A tyrosine, the only aromatic residue at the site, sat on a helix among leucines and alanines, with a pair of aspartates and the loose N-terminal tail nearby. The target was a transcription regulator TrmB N-terminal domain-containing protein from Natrialbaceae, possibly just one domain of it, and the binder was an antibody Fv. All structures and binding effects here came from computer prediction, not from bench experiments.

Target sequence: MASQSPQGIDVSIPAGLDSAQAKLVYLYVAASGTATPERLCDDLSVKKGTVLSITSTLRDRGHLERTDSGFRLA

Starting binder: VH: QVQLVQSGSEVKKPGASVTVSCKASGYTFTDRQIHWVRQAPGQGLEWIGWITPRVGMFNYGQKFEDRVSMTRETSISTAYMELRSLRSDDTAVYYCLTTDSFDGYGSAYWGQGTLVTVSS VL: DIQMTQSPSTLSASVGDRVTITCRASQTINNYLAWYQQKPGKAPNILIYKASNLANGVPARFSGGGSGTEFTLTISGLQPDDFATYYCQQHGSLLWTFGQGTKVEIK

The predicted pose of the binder on its target:
Amino acid sequence: MASQSPQGIDVSIPAGLDSAQAKLVYLYVAASGTATPERLCDDLSVKKGTVLSITSTLRDRGHLERTDSGFRLA
Amino acid sequence: QVQLVQSGSEVKKPGASVTVSCKASGYTFTDRQIHWVRQAPGQGLEWIGWITPRVGMFNYGQKFEDRVSMTRETSISTAYMELRSLRSDDTAVYYCLTTDSFDGYGSAYWGQGTLVTVSS
Amino acid sequence: DIQMTQSPSTLSASVGDRVTITCRASQTINNYLAWYQQKPGKAPNILIYKASNLANGVPARFSGGGSGTEFTLTISGLQPDDFATYYCQQHGSLLWTFGQGTKVEIK
């Protein structure tokens, strides 16, 4: 098993997030309160196309919402 | 000018712990990941993990997950790496480093290295 | 984890030679591959980023190529300053992985 990244953030991850990168995106937004796509790329080492795909999926599933300042938990 | 300055060398006995510090200057500390890499004498580079100073999230190499802790103190722009339950094969130079961004702009900034010697 | 395999482990060459070092990833890393040069007692220096881009201040005799899983570092017209150890490094996943290194020695 590839290591699921232990992130040091004490927040429950929604069921059904299968990728390590999706889990990191969710946890980052939970910890930071808000995050832009650019911040997610830089702080999580995830390329922009992947960030956009993940955030779109998380929004579609009701886990994130878009605001004027980036994404936050829905 | 980006600069990473590490704490001095350490001599430890097996079973002890060591903490290496890495003080950053010349950029906004919370804007970039800090990575830790080590190199045993005569050996190659081995990645230990990264920390995101803004929120304190970390990601460790599988080999180190049970023994390493990475933290930071943003008020003094300093990252820390603790390695516990030391054994002789942990003898190495430990480096911190950062880059311009995820994609890189042709610069990587390494600390000067910290020699940790583990001997009985 | 993504494994990075360099070849050869050691390479003997003369000043003026063209040398090529290869690096293979166990799965695609697109172009998220860097090359580093390290001299004894010093921290590594970046040579190449994103597989083919020359880092700041690096001489034009260094070039990088490849994408996906197969990458090369080429030194055209080897100079005395180029006898060192070279590492490839991937960052196409959340984990970094270094190749085991290639030592370039004088023949």

Numbering ran sequentially along each chain, not by an antibody scheme. Binder residues are marked heavy-chain or light-chain, and their contact partners all belong to the target.

At the start, heavy-chain Met57 in CDR-H2 lay against the target's Tyr28 and the nonpolar Ile9, Leu24, Leu27 and Leu44. Heavy-chain Arg54 formed a salt bridge with Asp43 despite the like charge of nearby Arg39, which paired with heavy-chain Asp31. Each round was built on the best design so far, the incumbent, and compared with it.

The first swap, heavy-chain Val55 to Trp in CDR-H2, was predicted to be strongly affinity-lowering. Valine had fitted against Tyr28, Ala31 and Ser32, whereas the variant could not be docked with confidence. The indole was probably too bulky to sit so close to the helix.

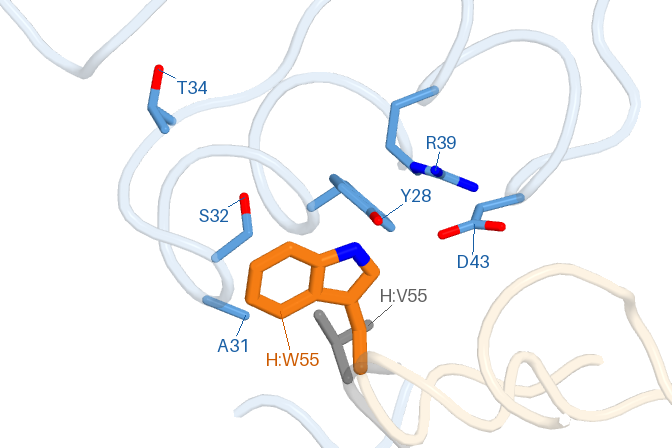
Heavy-chain Val55 to Trp, overlaid on the earlier pose near target Tyr28, Ala31 and Ser32, with the old side chain gray, the new orange and target residues blue. Here and below, any dashes link polar atoms that lie close in one sampled model; a bond that most other predictions lack is treated as absent in the text.

Heavy-chain Phe58 to Leu, heavy-chain Asn59 to Tyr and light-chain Tyr32 to Asn were checked together in silico and looked like a major downgrade. The phenylalanine had covered Pro6, Gln7 and Gly8, the asparagine had grazed Pro6, and the tyrosine had leaned on Lys47. No reliable complex emerged, and no single swap could be blamed.

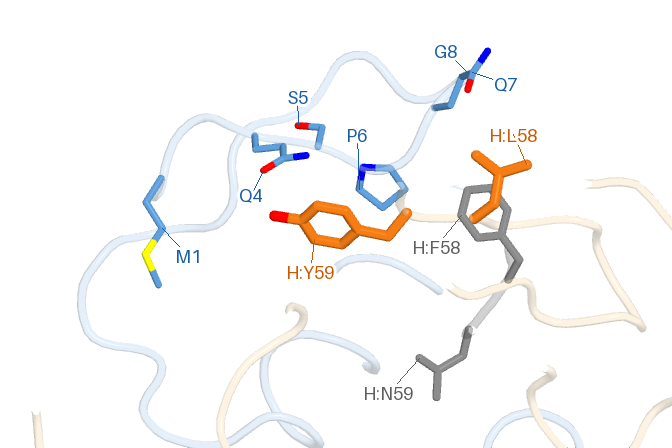
Heavy-chain Phe58 to Leu and Asn59 to Tyr beside target Pro6, Gln7 and Gly8.

With heavy-chain Phe102 to Trp in CDR-H3, predicted affinity was neither raised nor lowered. Both rings rested on Ser45, Val46 and Lys47, so the larger one reached nothing new, though CDR-H2 contacts with the tail shifted. The incumbent stayed.

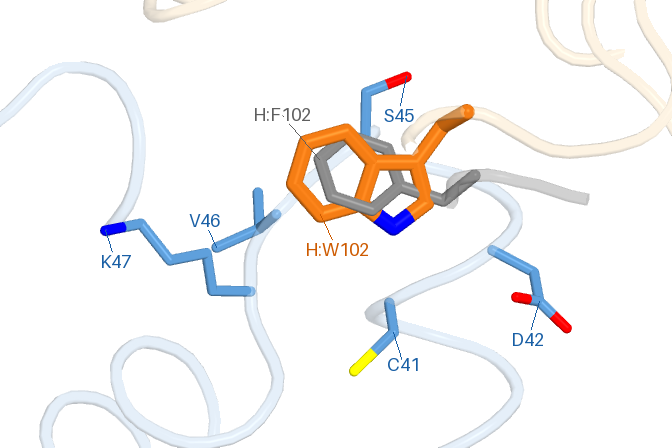
Heavy-chain Phe102 to Trp beside target Ser45, Val46 and Lys47.

Heavy-chain Phe58 to Leu, alone this time, was modelled as sharply affinity-lowering. A branched side chain replaced the flat ring over Pro6, Gln7 and Gly8, and the binder's placement became uncertain. This swap could by itself have accounted for the second round's loss.

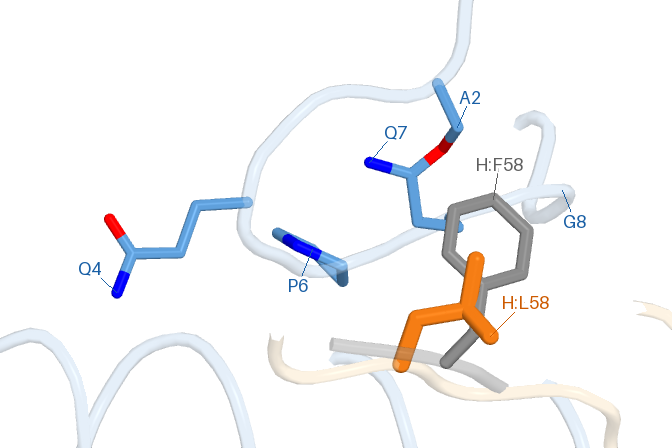
Heavy-chain Phe58 to Leu near target Pro6, Gln7 and Gly8.

Heavy-chain Gln33 to His, heavy-chain Phe58 to Thr and light-chain Leu94 to Tyr computed as a steep downgrade. In CDR-H1, the glutamine had hydrogen-bonded to Ser45 and the Asp43 backbone, while the CDR-L3 leucine had touched Ala20, Gln21 and Leu24. With the ring on the tail also gone and no dependable structure, the causes could not be separated.

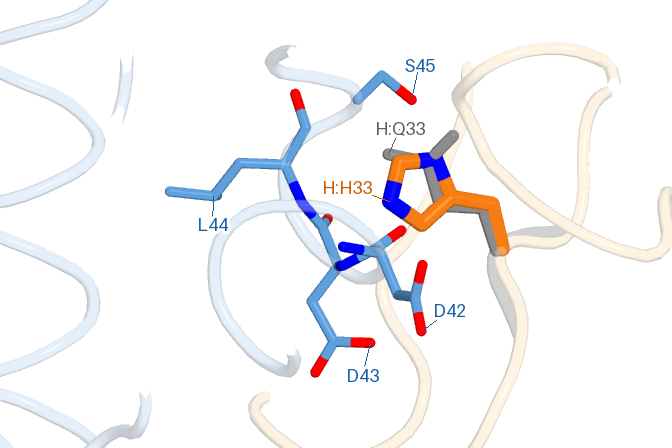
Heavy-chain Gln33 to His, overlaid on the earlier pose near target Asp43 and Ser45.

Next came heavy-chain Asn59 to Tyr by itself, which raised predicted affinity greatly. Asparagine had only brushed Pro6, but tyrosine reached Leu24, plausibly burying more of the nonpolar helix face beside heavy-chain Met57. The second round had concealed this benefit. The variant became the incumbent.

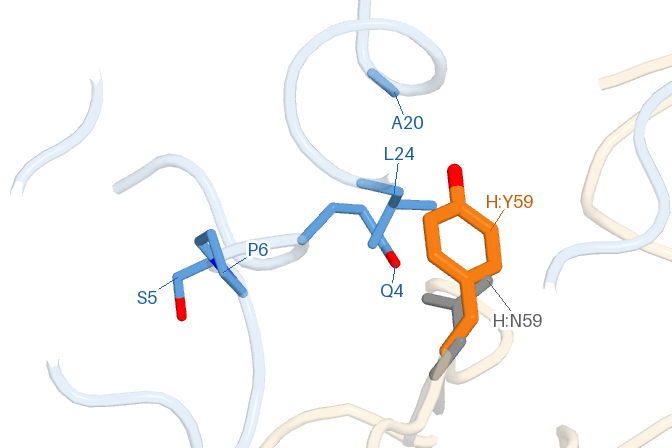
Heavy-chain Asn59 to Tyr near target Pro6, Ala20 and Leu24.

Heavy-chain Phe102 to Ile was predicted to be affinity-preserving and was not kept. In the new incumbent, phenylalanine touched Cys41, Ser45, Val46 and Lys47, and its backbone hydrogen-bonded to Asp42. Isoleucine held no lasting contact, but the backbone of light-chain His91 gained a hydrogen bond to Lys47, perhaps compensating.

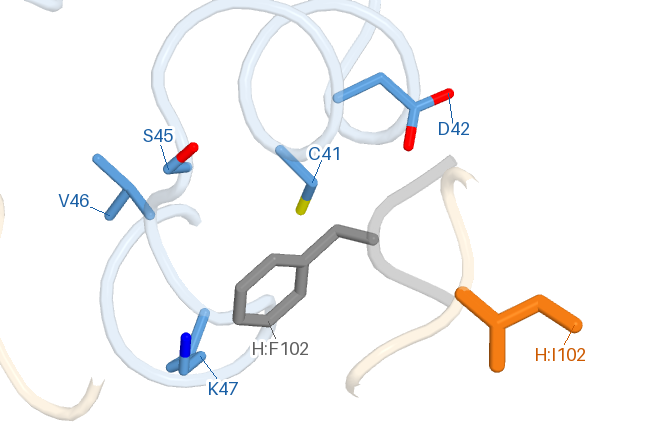
Heavy-chain Phe102 to Ile near target Asp42, Ser45 and Lys47.

Heavy-chain Thr52 to Asn, Val55 to Ile and Tyr59 to Asn together looked like a severe downgrade in silico. They altered the CDR-H2 residues resting on Asp43, Tyr28 and Leu24, respectively, and left no trustworthy pose. Undoing the tyrosine probably cost something, but the other swaps' shares were unknown.

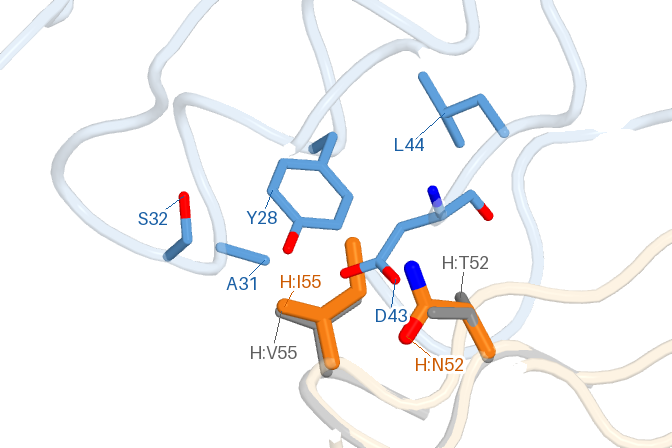
Heavy-chain Val55 to Ile and Thr52 to Asn, overlaid on the earlier pose near target Tyr28 and Asp43.

Light-chain Leu94 to Phe left predicted affinity about where it was. The ring kept leucine's contacts with Ala20, Gln21 and Leu24 and also reached Ser45, with which the residue formed a backbone-to-backbone hydrogen bond. These additions brought no clear gain, and the incumbent stood.

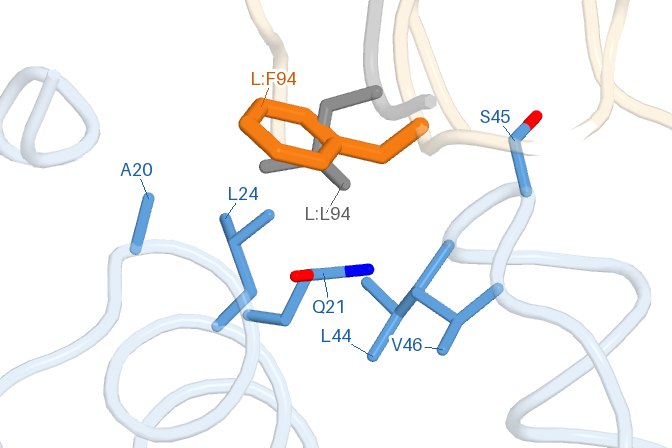
Light-chain Leu94 to Phe beside target Ala20, Gln21, Leu24 and Ser45.

Heavy-chain Phe102 to Pro was modelled as affinity-preserving and set aside. Proline gave up the ring's spread from Cys41 to Lys47 and touched only Asp42. Meanwhile heavy-chain Trp50 reached Leu24, and the bond from light-chain His91 to Lys47 reappeared. The aromatic ring seemed dispensable here.

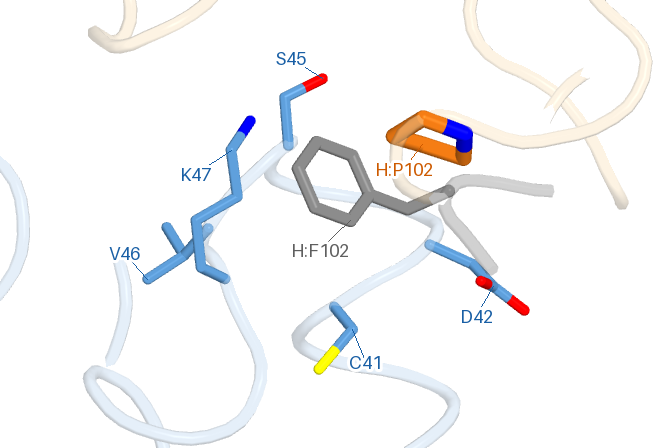
Heavy-chain Phe102 to Pro near target Asp42, Ser45 and Lys47.

Heavy-chain Ser101 to Thr in CDR-H3 computed as a wash. Either residue merely skimmed Asp42, so the extra methyl apparently had little to act on. Serine stayed.

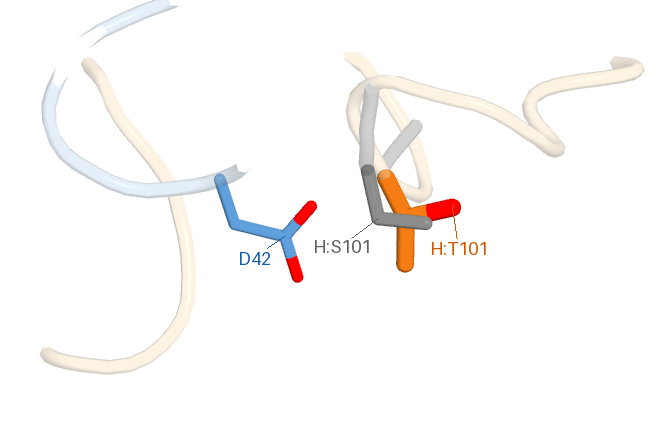
Heavy-chain Ser101 to Thr near target Asp42.

With heavy-chain Phe58 to His, predicted affinity neither rose nor fell. Phenylalanine touched only Gln7 in this incumbent. Histidine kept that contact and added hydrogen bonds to the backbones of Pro6 and Gln7. A polar residue evidently could fit beside the tail, but it did not displace the incumbent.

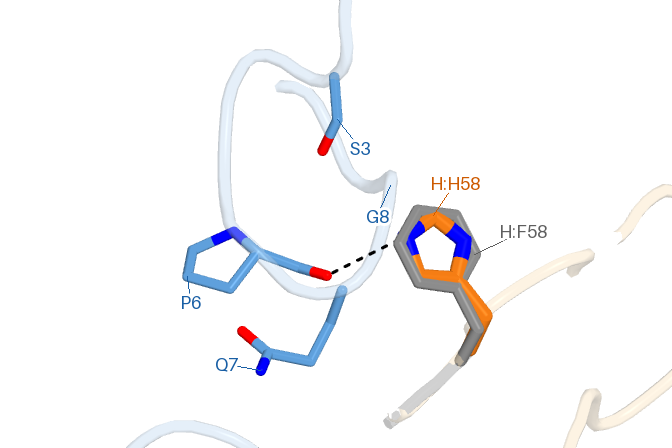
Heavy-chain Phe58 to His beside target Pro6 and Gln7.

Heavy-chain Thr52 to Pro was predicted to be heavily affinity-lowering. Threonine had sat against Asp43, and with proline no convincing complex formed. Losing the hydroxyl and backbone NH while constraining the chain may have distorted CDR-H2.

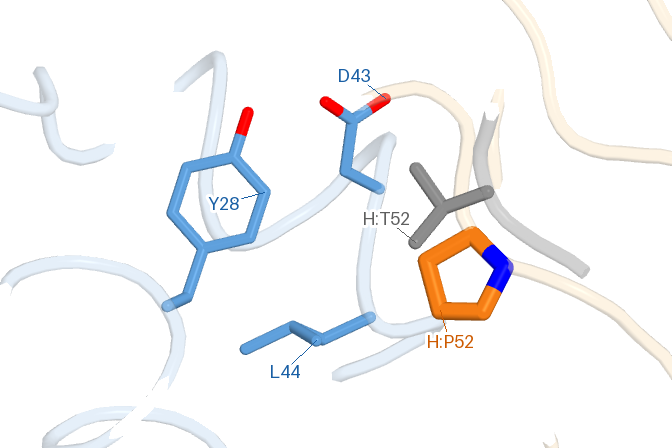
Heavy-chain Thr52 to Pro, overlaid on the earlier pose near target Asp43 and Leu44.

Heavy-chain Gln33 to Arg looked like a large downgrade in silico. Glutamine's hydrogen bonds to Ser45 and the Asp43 backbone gave way to an unresolved binding mode. A positive charge might have seemed suited to Asp42 and Asp43, but the spot probably needed a shorter, neutral group able to both donate and accept hydrogen bonds.

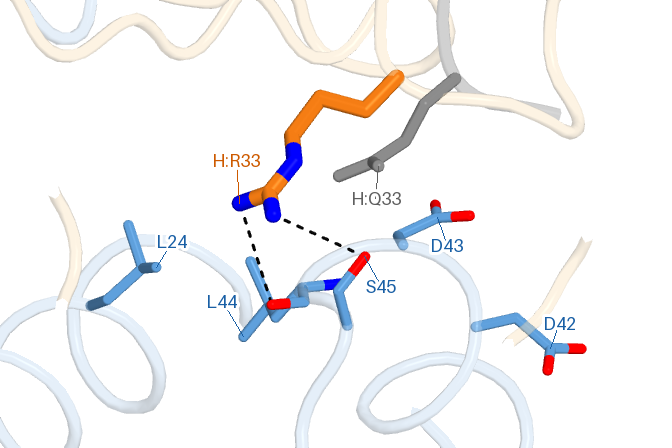
Heavy-chain Gln33 to Arg near target Asp42, Asp43 and Ser45.

Combining heavy-chain Ser101 to Asn, heavy-chain Phe102 to Ala and light-chain Leu94 to Phe raised predicted affinity. Asparagine lost serine's faint touch on Asp42, alanine retained only Ser45 of the old ring's partners, and the light-chain phenylalanine added Ser45 to leucine's contacts. Heavy-chain Trp50 again met Leu24, and light-chain His91 bonded to Lys47.

Shrinking CDR-H3 may have let its neighbors settle closer. However, the light-chain swap had been neutral alone and the others were never isolated, so the credit belonged to the set. All three entered the incumbent.

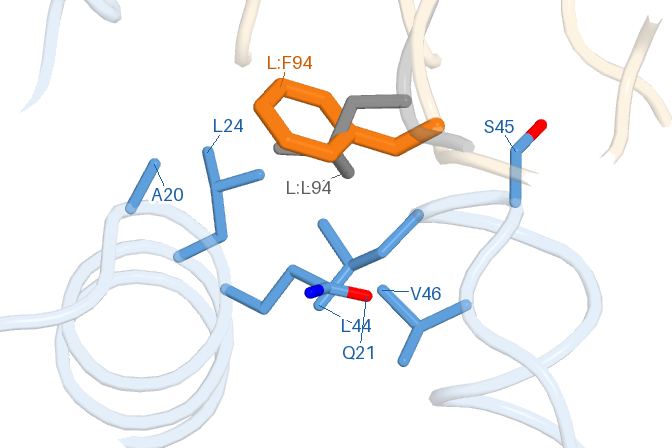
Light-chain Leu94 to Phe near target Ala20, Gln21, Leu24 and Ser45.

Light-chain Gly92 to Pro in CDR-L3 was modelled as strongly affinity-lowering. Glycine had grazed Lys47, and proline grazed both Lys47 and Ser45. The damage seemed to lie next door, where light-chain His91 lost its bond to Lys47 and light-chain Phe94 left Ser45. The loop probably needed a backbone shape that proline could not adopt.

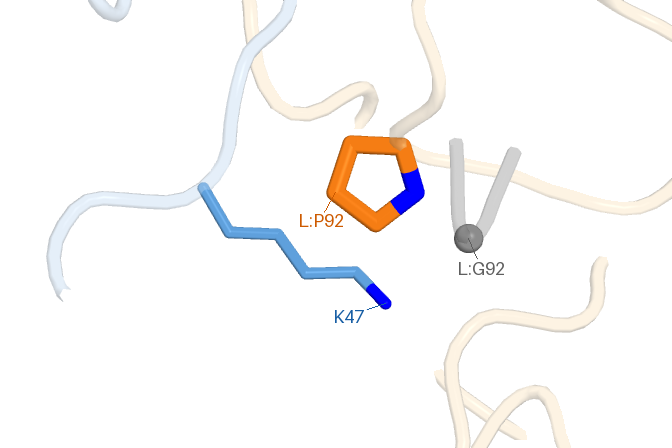
Light-chain Gly92 to Pro near target Lys47, with the old binder overlaid on the new pose.

Heavy-chain Phe58 to Leu, retried in this background, again computed as a major downgrade. Leucine kept phenylalanine's backbone bond to Gln7 and its packing on Gln7 and Gly8, but lost Pro6. Neighbors gained tail contacts, while heavy-chain Trp50 left Leu44, heavy-chain Thr52 left Asp43 and light-chain His91 released Lys47. The binder may have shifted toward the tail at the expense of the folded surface.

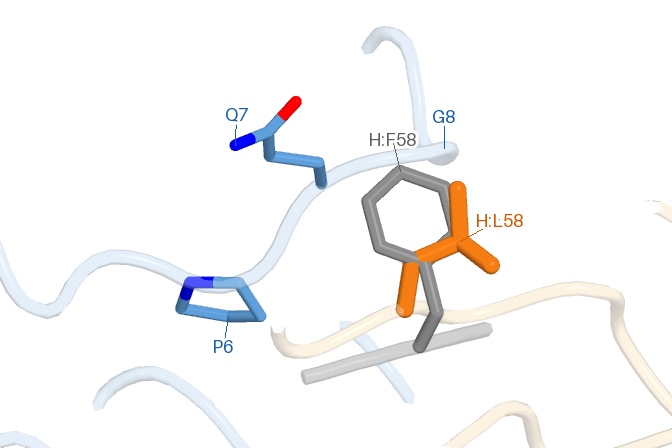
Heavy-chain Phe58 to Leu beside target Pro6, Gln7 and Gly8.

Heavy-chain Phe58 to Ser raised predicted affinity and became the incumbent. Serine shed the ring's packing but kept the backbone bond to Gln7. Heavy-chain Val55 gained Ile9, Met57 gained Pro6, and Tyr59 gained Gln4. A small side chain perhaps let the tail lie along CDR-H2 without disturbing other contacts. Size alone was no explanation, since phenylalanine and histidine had both outdone leucine.

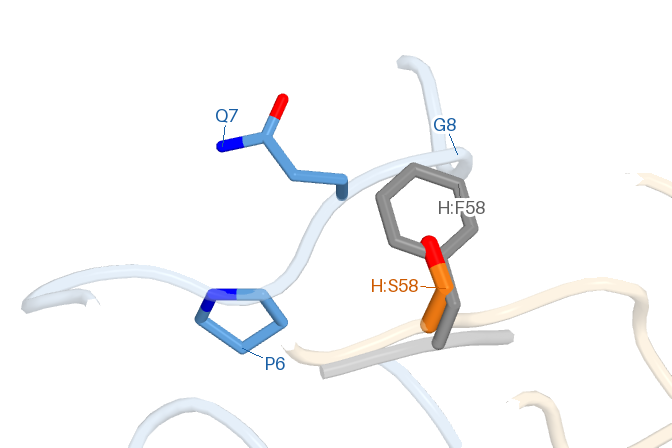
Heavy-chain Phe58 to Ser beside target Pro6, Gln7 and Gly8.

That design was the best overall, with a confidently modelled interface and predicted binding far above the start. It carried heavy-chain Ser58, Tyr59, Asn101 and Ala102, plus light-chain Phe94.

Final binder: VH: QVQLVQSGSEVKKPGASVTVSCKASGYTFTDRQIHWVRQAPGQGLEWIGWITPRVGMSYYGQKFEDRVSMTRETSISTAYMELRSLRSDDTAVYYCLTTDNADGYGSAYWGQGTLVTVSS VL: DIQMTQSPSTLSASVGDRVTITCRASQTINNYLAWYQQKPGKAPNILIYKASNLANGVPARFSGGGSGTEFTLTISGLQPDDFATYYCQQHGSFLWTFGQGTKVEIK

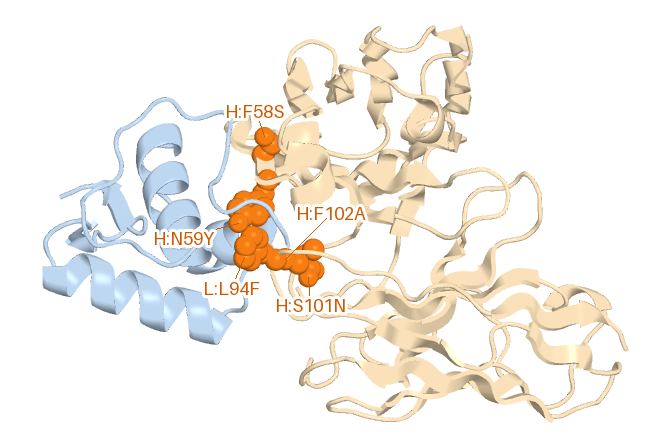
The final complex, with the target pale blue, the binder pale orange and side chains changed from the start as orange spheres.

The predictions favored nonpolar cover for the target's Leu24, Tyr28 and Leu44, supplied by heavy-chain Trp50, a compact Val55 and Met57, with light-chain Leu94 or Phe94 alongside. Of these, Trp50 and Met57 were never varied. Along the tail, they favored a small heavy-chain Ser58 bonded through its backbone to Gln7, and an aromatic Tyr59. That tyrosine gave the largest predicted gain and finally rested on Gln4, Ser5, Pro6 and Ala20.

Around the target's Asp43 and Ser45, the models preferred neutral hydrogen bonders, heavy-chain Gln33 and Thr52, with the unvaried Arg54 providing a salt bridge. Heavy-chain position 102 accepted large or small residues, and the smaller ones accompanied a backbone bond from light-chain His91 to Lys47. The choices to avoid, by prediction, were heavy-chain Arg33, Trp55 and Leu58, and proline at heavy-chain 52 or light-chain 92.